The target is a MACPF-like domain-containing protein from Rhizoctonia solani.

Target sequence: MNIPQAIDDNDRGNNNLTPPPELSNHLGENSHILKSSGWLCGFRVENQTRPQVLPHQVASYVDGAAPFIEGTTEVVSELITTYNKRESNYVHHGWSVGAIRTISPWTLSRIHATNQKNEEGTWITKRNLVVRRRVQVLPRYLAPTPEFKVAIKEALGRSTRFERFQAVYHTLNHWGDVVPLEVEIGTSLALTDTETNFAQVK

Starting nanobody, numbered sequentially along the chain: QVQLVESGGGLVQAGGSLRLSCAASGSSFSSYTMGWYRQAPGKQRDFLAVISSNGIFEYADSVKGRFTISRDNAKNTAYLQMNSLKVEDTAVYYCAAFGVLSVKKEYWGQGTQVTVSS

The predicted pose of the binder on its target:
């Protein structure tokens, strides 16, 4: 299975996030790290920075569901080439190429409408990961939180297609464009530079 | 910045009714989605009800038909009317506010105790 999102355990943590209830009850040390990583929260896709975690939980587990948590000792060394600034920033900050490629055309059109520049070029990232835990959940085990659900219903209830379109854009800007289905907990070190500068160092 | 203060909690006998209020201060209440949650000792926080700025609502299945969420934008107050209370409804009840356009924050009250005796 290709993993659509990656979150670095060196997370810069927004401790204002509401923790998921099941996560708080079962994970101990890992629960704190997952809360700070924005697990079950929405992330807003940006062109100029890493995806921004938003403070609202947008998903919860359906009855009887829990995330799958796997202990591992995996060391990964990667050399990744990216062709625009957004992707180079995401990879540098721990997102997998597979996760980046799952960003929908709808989300990309929203970013385009905001006129955020996405510089074209070639970047090389050298990345070393020590993965200690893998946490994942199948989409069918998630449901939208009630507060997110009413926000979507309100946006879709607008009278014209144009108003609905605008309202959905505003709603996603507030609640996020993506929700991670998998996070890897561990340590990472990344170096990213342009292809020209990277070749000079080699 | 929003401050939320819950009131109306207390002791009530099973089968009785109670109305909780959540007064908001410090910002434009009319733009917030308001919600009610509860947490019993040793249990996870449960969703109860939420109402959007335009009056769209959702309820947890466990309280449908017994609880009613409402809001009064002129008074900057959200309400939870609780009828046919059961001992299982004993918990600390929390009000929450979720912004729409400027929201990088959600706000929570300190909670109010509701105790249902048999």
């Amino acid at each position: 299975m290709n993993i659509p999102q990656a979150i670095d355990d060196n997370d810069r943590g927004n401790n204002n996030l509401t923790p998921p209830p099941e996560l708080s009850n079962h994970l101990g040390e890992n629960s704190h790290i997952l809360k700070s990583s924005g697990w079950l929260c929405g992330f807003r896709v940006e062109n100029q920075t890493r995806p921004q975690v938003l403070p609202h939980q947008v998903a919860s587990y359906v009855d009887g569901a829990a995330p799958f948590i796997e202990g591992t000792t995996e060391v990964v060394s990667e050399l990744i080439t990216t062709y625009n600034k957004r992707e180079s920033n995401y990879v540098h900050h721990g997102w997998s190429v597979g996760a980046i490629r799952t960003i929908s055309p709808w989300t990309l059109s929203r970013i385009h409408a905001t006129n955020q520049k996405n510089e074209e070029g070639t970047w090389i990232t050298k990345r070393n990961l020590v993965v200690r835990r893998r946490v994942q959940v199948l989409p069918r085990y998630l449901a939208p939180t009630p507060e997110f659900k009413v926000a979507i219903k309100e946006a879709l209830g607008r009278s014209t297609r144009f108003e609905r379109f605008q309202a959905v854009y505003h709603t996603l800007n507030h609640w996020g464009d993506v929700v991670p289905l998998e996070v890897e907990i561990g340590t990472s070190l990344a170096l990213t530079d342009t292809e020209t500068n990277f070749a000079q160092v080699k | 910045q929003v401050q939320l203060v819950e009131s109306g909690g207390g002791l009530v006998q099973a089968g009785g009714s109670l109305r909780l209020s959540c007064a908001a201060s410090g910002s434009s209440f009319s733009s917030y989605t308001m919600g009610w949650y509860r947490q019993a000792p040793g249990k996870q926080r449960d969703f109860l009800a939420v109402i959007s700025s335009n009056g769209i609502f959702e309820y947890a299945d466990s309280v449908k038909g017994r609880f009613t969420i409402s809001r009064d934008n002129a008074k900057n107050t959200a309400y939870l009317q609780m009828n046919s209370l059961k001992v299982e409804d004993t918990a600390v009840y929390y009000c929450a506010a979720f912004g729409v356009l400027s929201v990088k924050k959600e706000y929570w009250g300190q909670g109010t105790q509701v105790t249902v005796s048999s």

All structures and binding changes described here are computed predictions, not measurements.

## Trial 1

The starting nanobody, our first template, has no reliable pose and so no contacts to read. In CDR3, glycine 99 goes to glutamate and valine 103 to leucine. Predicted affinity is essentially unchanged, and the template stays. Glu99 hydrogen-bonds through its backbone to target His174, while Leu103 only grazes target Arg44.

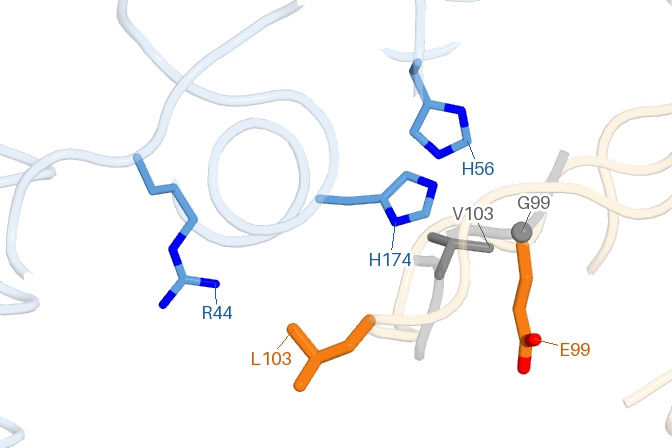
Replacements at 99 and 103 near target Arg44, His56 and His174, with old side chains gray, new ones orange and target residues blue. Dashes in these pictures mark polar contacts in a single prediction; the text goes by what most predictions agree on, which may be fewer bonds.

## Trial 2

Still without a pose, the template takes glutamate 58 to phenylalanine in CDR2 and glutamate 106 to serine in CDR3. Predicted affinity is lower, and both are dropped. No dependable pose emerges to explain why.

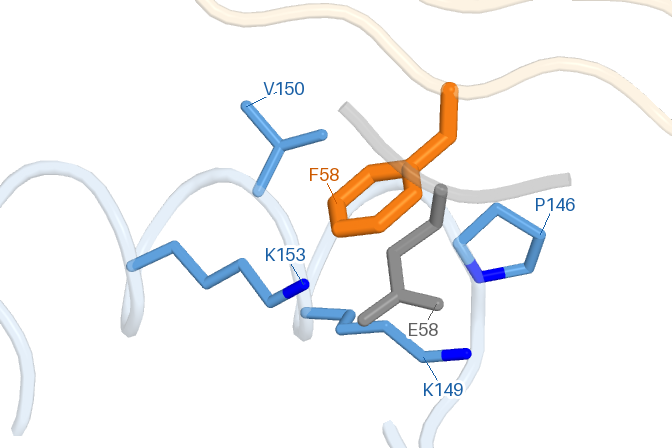
Glutamate 58 to phenylalanine, with target Pro146, Lys149, Val150 and Lys153.

## Trial 3

Threonine 33 changes to leucine in CDR1 and asparagine 54 to arginine in CDR2, neither having known contacts. The modelled interface improves, making this the template. Leu33 packs on Val150 and Ala151 of a target helix. Arg54 lies against target Glu154 and hydrogen-bonds to its backbone, despite the like charge of target Arg158 nearby. Nonpolar packing and polar anchoring may both help settle the pose.

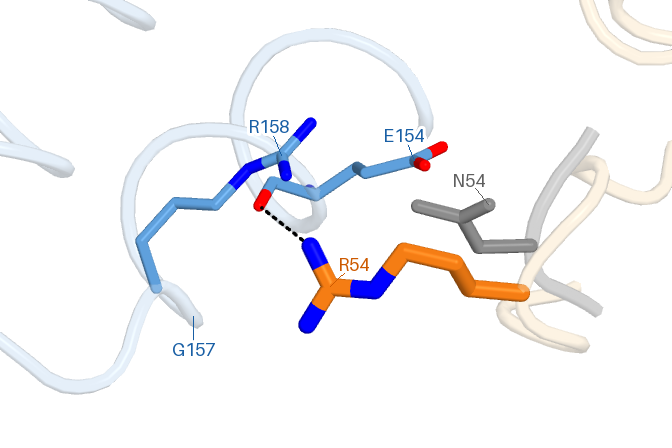
Asparagine 54 to arginine, with target Glu154, Gly157 and Arg158.

## Trial 4

In CDR2, valine 50 goes to phenylalanine and arginine 54 to tyrosine. Val50 rests on target Pro146, Glu147 and Val150, and Arg54 holds target Glu154. Predicted affinity is much lower, so the template stands. The pose becomes uncertain, perhaps because a ring crowds the helix at 50, or because tyrosine lacks arginine's charge and flexibility.

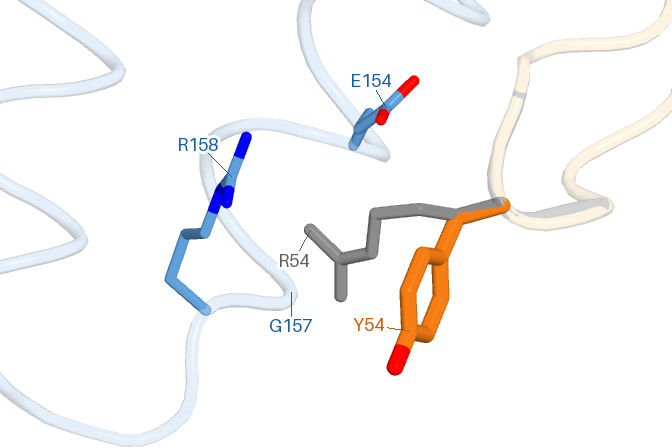
Arginine 54 to tyrosine, overlaid on the template's pose with target Glu154, Gly157 and Arg158.

## Trial 5

Serine 52 to arginine and arginine 54 to asparagine alter two CDR2 residues that hydrogen-bond to target Glu154. The modelled interface deteriorates sharply, and neither is kept. No reliable pose remains. Moving the arginine along the loop probably disrupts both bonds, and Arg52 may be too long for its space.

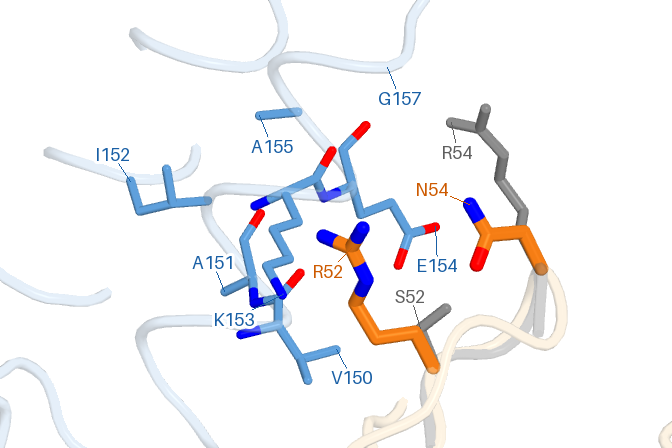
Replacements at 52 and 54, overlaid on the template's pose with target Val150 through Ala155 and Gly157.

## Trial 6

Tyrosine 32, in CDR1 with no lasting target contact, becomes serine. Lysine 105, in CDR3 and brushing target His174, becomes threonine. Predicted affinity is higher, and both enter the template. Thr105 hydrogen-bonds to target His56, and framework Tyr37 now packs on target Glu147. These contacts may explain the gain, though Ser32, still without a steady partner, could act indirectly.

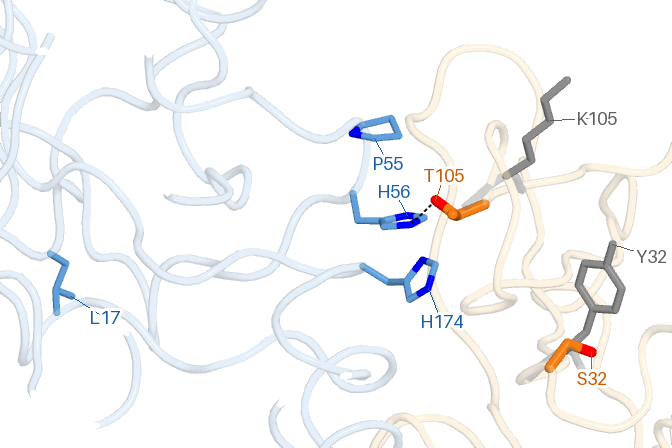
Replacements at 32 and 105, with target Leu17, Pro55, His56 and His174.

## Trial 7

Serine 52 goes to tyrosine and, in CDR3, phenylalanine 98 to methionine. Ser52 packs on and hydrogen-bonds to target Glu154, while Phe98 lies on target Glu147 and Trp175. This variant's predicted affinity is far lower, and it is discarded. It has no settled pose. Tyrosine may not fit where serine does, but Met98 could also contribute.

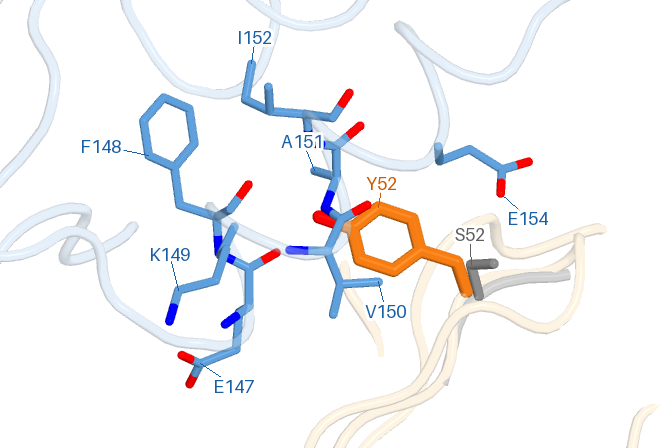
Serine 52 to tyrosine, overlaid on the template's pose with target Glu147 through Ile152 and Glu154.

## Trial 8

Valine 50 to tyrosine alters the contact with target Pro146, Glu147 and Val150. With it comes valine 100 to histidine, at a CDR3 site that skims target His174. The modelled interface deteriorates greatly, leaving the template in place. Both variants with an aromatic residue at 50 have now lost their pose, suggesting limited room, though neither isolates that replacement.

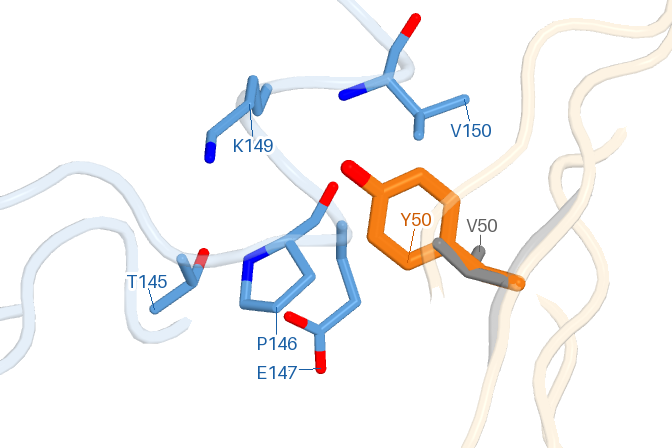
Valine 50 to tyrosine, overlaid on the template's pose with target Thr145, Pro146, Glu147, Lys149 and Val150.

## Trial 9

In CDR3, serine 102 becomes proline and glutamate 106 becomes serine. Ser102 has no steady partner, whereas Glu106 packs on and hydrogen-bonds to target His56. The modelled interface improves, and this becomes the template.

Pro102 makes no lasting contact, and Ser106 only brushes target Pro55 and His56. However, the pose shifts: nanobody Phe47 packs on target Glu147, Val103 on target His174, and Lys104 hydrogen-bonds to target Gln52. Proline may stiffen the loop favorably. Ser106 also appeared in trial 2, so its value may depend on context.

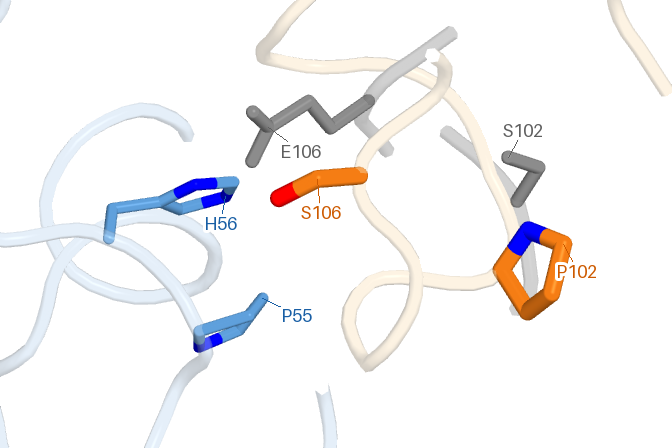
Replacements at 102 and 106, with target Pro55 and His56.

## Trial 10

Isoleucine 56, in CDR2 against target Val150, Lys153 and Glu154, changes to tyrosine. Lysine 104, bonded to target Gln52, changes to glycine. Predicted affinity holds about level, and the template stays. Tyr56 keeps Lys153 and Glu154 but misses Val150, and Gly104 makes only glancing contacts. Nanobody Arg54 loses a salt bridge to target Glu154, while Leu33 gains packing on target Glu147, possibly offsetting the losses.

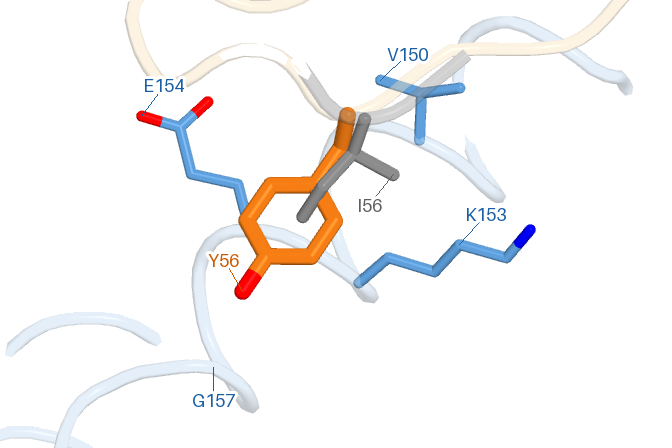
Isoleucine 56 to tyrosine, with target Val150, Lys153, Glu154 and Gly157.

## Trial 11

Leucine 33 and valine 50 both go to proline. Leu33 covers target Val150, Ala151 and Trp175, and Val50 covers target Pro146, Glu147 and Val150. Predicted affinity is much lower, and the pair is set aside. No clear pose survives. Proline removes a backbone hydrogen-bond donor and may distort the strands presenting these side chains.

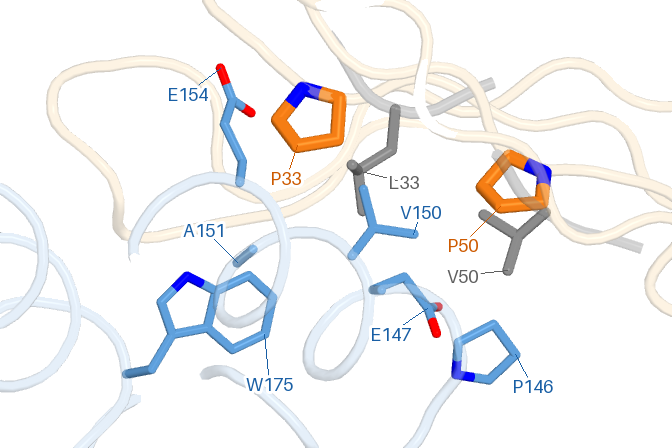
Prolines at 33 and 50, with target Pro146, Glu147, Val150, Ala151, Glu154 and Trp175.

## Trial 12

Arginine 54 goes to lysine, isoleucine 56 to histidine and lysine 104 to tryptophan. Arg54 salt-bridges target Glu154 and bonds to the backbone of target Gly157, Ile56 rests on the target helix, and Lys104 bonds to target Gln52. The modelled interface deteriorates severely, so none is retained.

Trp104 reaches target His56 and His174, but the pose shifts, and nanobody residues 33 and 56 both leave target Val150. Lys54 makes neither of arginine's polar links, suggesting that positive charge alone is insufficient.

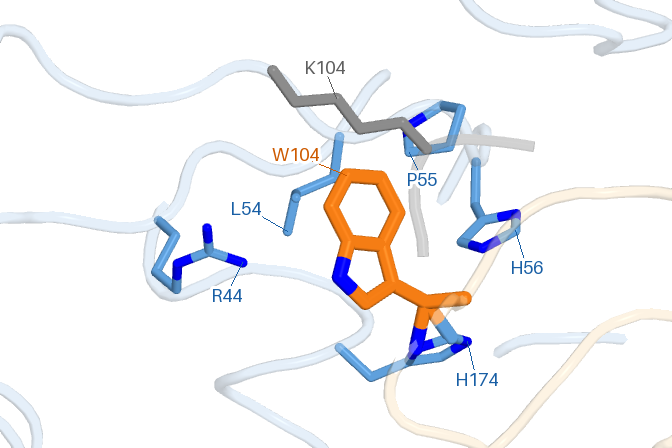
Lysine 104 to tryptophan, with the template overlaid on the new pose near target Arg44, Leu54, Pro55, His56 and His174.

## Trial 13

Leucine 33 to asparagine and isoleucine 56 to leucine alter two residues that share target Val150. Predicted affinity is far lower, and the template is kept. In a shifted pose, Asn33 only grazes target Ala151 and Glu154, Leu56 misses Val150, and nanobody Lys104 meets the like charge of target Arg44. Trial 10 tolerated losing Val150 contact at 56, so the lost nonpolar packing at 33 seems the likelier cause.

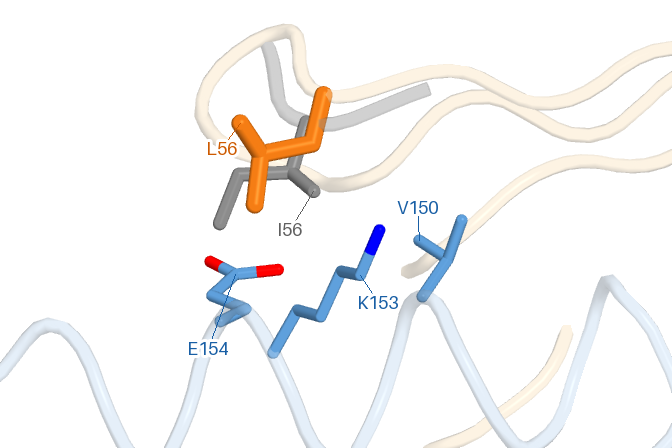
Isoleucine 56 to leucine, with target Val150, Lys153 and Glu154.

## Trial 14

Glutamate 58, which salt-bridges target Lys153 and packs on target Lys149 and Val150, becomes aspartate. Phenylalanine 98, on target Glu147 and Trp175, becomes glutamate. The modelled interface deteriorates, and both are dropped. The pose moves, with the shorter Asp58 bridging to Lys149 instead. Glu98 hydrogen-bonds to target His174 but gives up the Trp175 packing, a plausible cost.

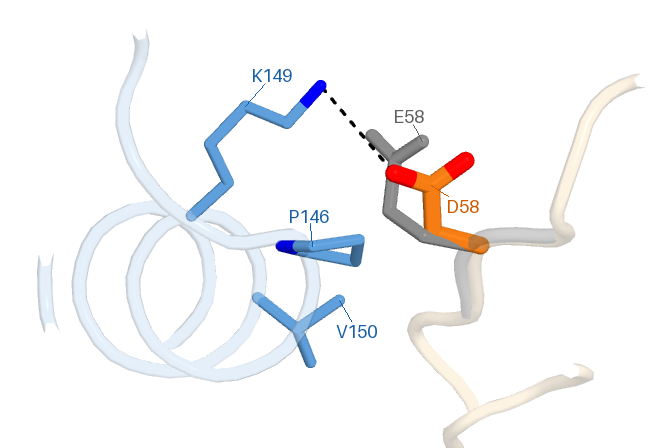
Glutamate 58 to aspartate, with the template overlaid on the new pose near target Pro146, Lys149 and Val150.

## Trial 15

Glutamate 58 to aspartate returns, with leucine 101 to aspartate and lysine 104 to serine in CDR3. Glu58 pairs with target Lys153, Leu101 skims target His174, and Lys104 bonds to target Gln52. Predicted affinity is about the same, so the template remains. The pose shifts, Asp58 again finds target Lys149, and the other two make only faint contacts. Aspartate seems tolerable at 58, pointing to Glu98 as the problem in trial 14.

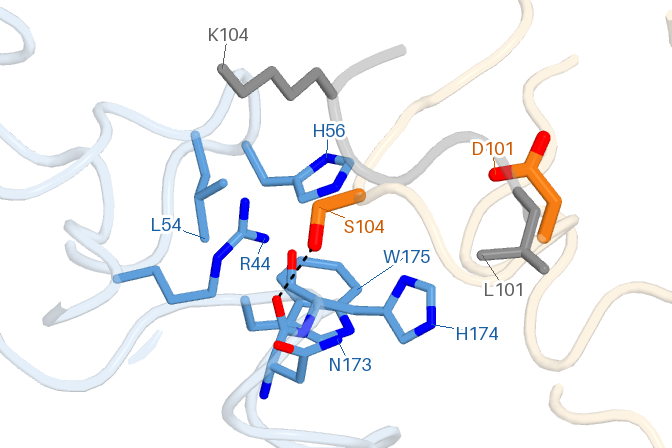
Replacements at 101 and 104, with the template overlaid on the new pose near target Arg44, Leu54, His56, His174 and Trp175.

## Trial 16

Serine 52 and serine 106 each become tyrosine. Ser52 hydrogen-bonds to target Glu154, and Ser106 lightly touches target Pro55 and His56. Predicted affinity is much lower, and neither is carried forward. The pose is undetermined, as with every large residue tried at 52, suggesting tight space there, although Tyr106 may add crowding.

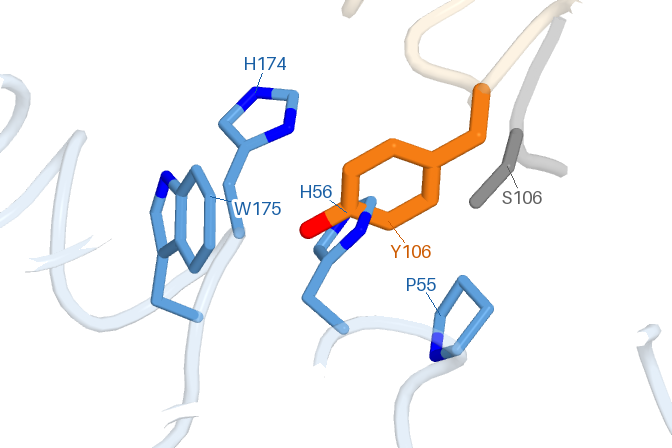
Serine 106 to tyrosine, overlaid on the template's pose with target Pro55, His56, His174 and Trp175.

## Trial 17

CDR3 takes phenylalanine 98 to isoleucine, glycine 99 to aspartate and lysine 104 to proline. Phe98 packs on target Glu147 and Trp175, Gly99 brushes target His56 and His174, and Lys104 bonds to target Gln52. The modelled interface improves, and all three join the template.

Ile98 keeps the Trp175 packing, Asp99 hydrogen-bonds to His56, His174 and Trp175, and Pro104 packs on target Pro55, His56 and His174. Nanobody Glu58 adds a salt bridge to target Lys149, though a few packing contacts are lost elsewhere. A short carboxylate probably suits the ring NH donors here. Glutamate at 99 brought no gain in trial 1, albeit on a different template. The credit cannot be divided among the three.

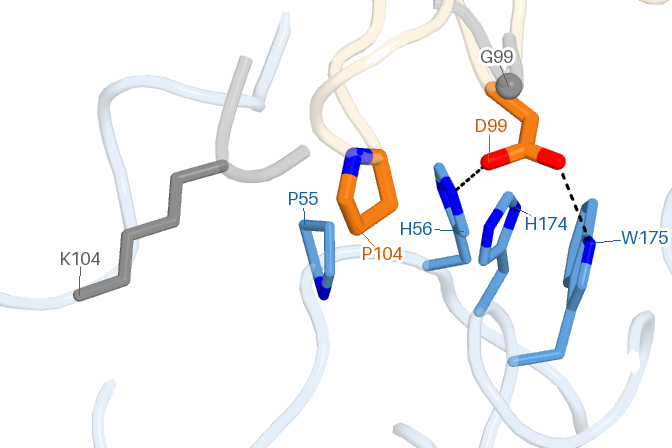
Replacements at 99 and 104, with the previous template overlaid on the new pose near target Pro55, His56, His174 and Trp175.

## What the predictions favor

The best design comes from trial 17 and combines the replacements of trials 3, 6, 9 and 17. Its pose is confidently modelled, and its predicted affinity is far higher than at the start.

Final nanobody: QVQLVESGGGLVQAGGSLRLSCAASGSSFSSSLMGWYRQAPGKQRDFLAVISSRGIFEYADSVKGRFTISRDNAKNTAYLQMNSLKVEDTAVYYCAAIDVLPVPTSYWGQGTQVTVSS

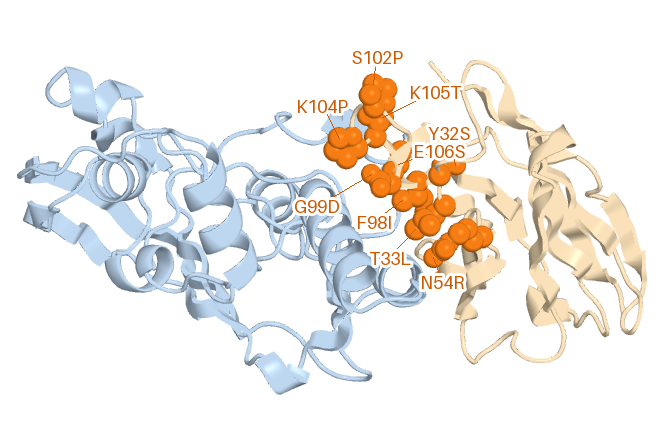
The final complex, with the target pale blue, the nanobody pale orange and side chains differing from the start as orange spheres.

Along the target helix from Pro146 to Glu154, the predictions favor moderately sized nonpolar side chains: nanobody Leu33, Val50 and Ile56. Polar partners flank them, with a small serine at 52 and arginine at 54 holding target Glu154, and an acid at 58 meeting target Lys149 and Lys153.

Around target His56, His174 and Trp175, they favor a nonpolar residue at nanobody position 98, a short acid at 99 and proline at 104. The framework helps too, with Tyr37 and Phe47 on target Glu147, Gln44 on target Ser24, and Trp108 on target Thr18 and Pro19.

The predictions disfavor bulk at nanobody positions 50 and 52, proline at 33 and 50 together, asparagine at 33, an acid at 98 and loss of arginine at 54. Every replacement was tried in combination, so each preference remains an inference.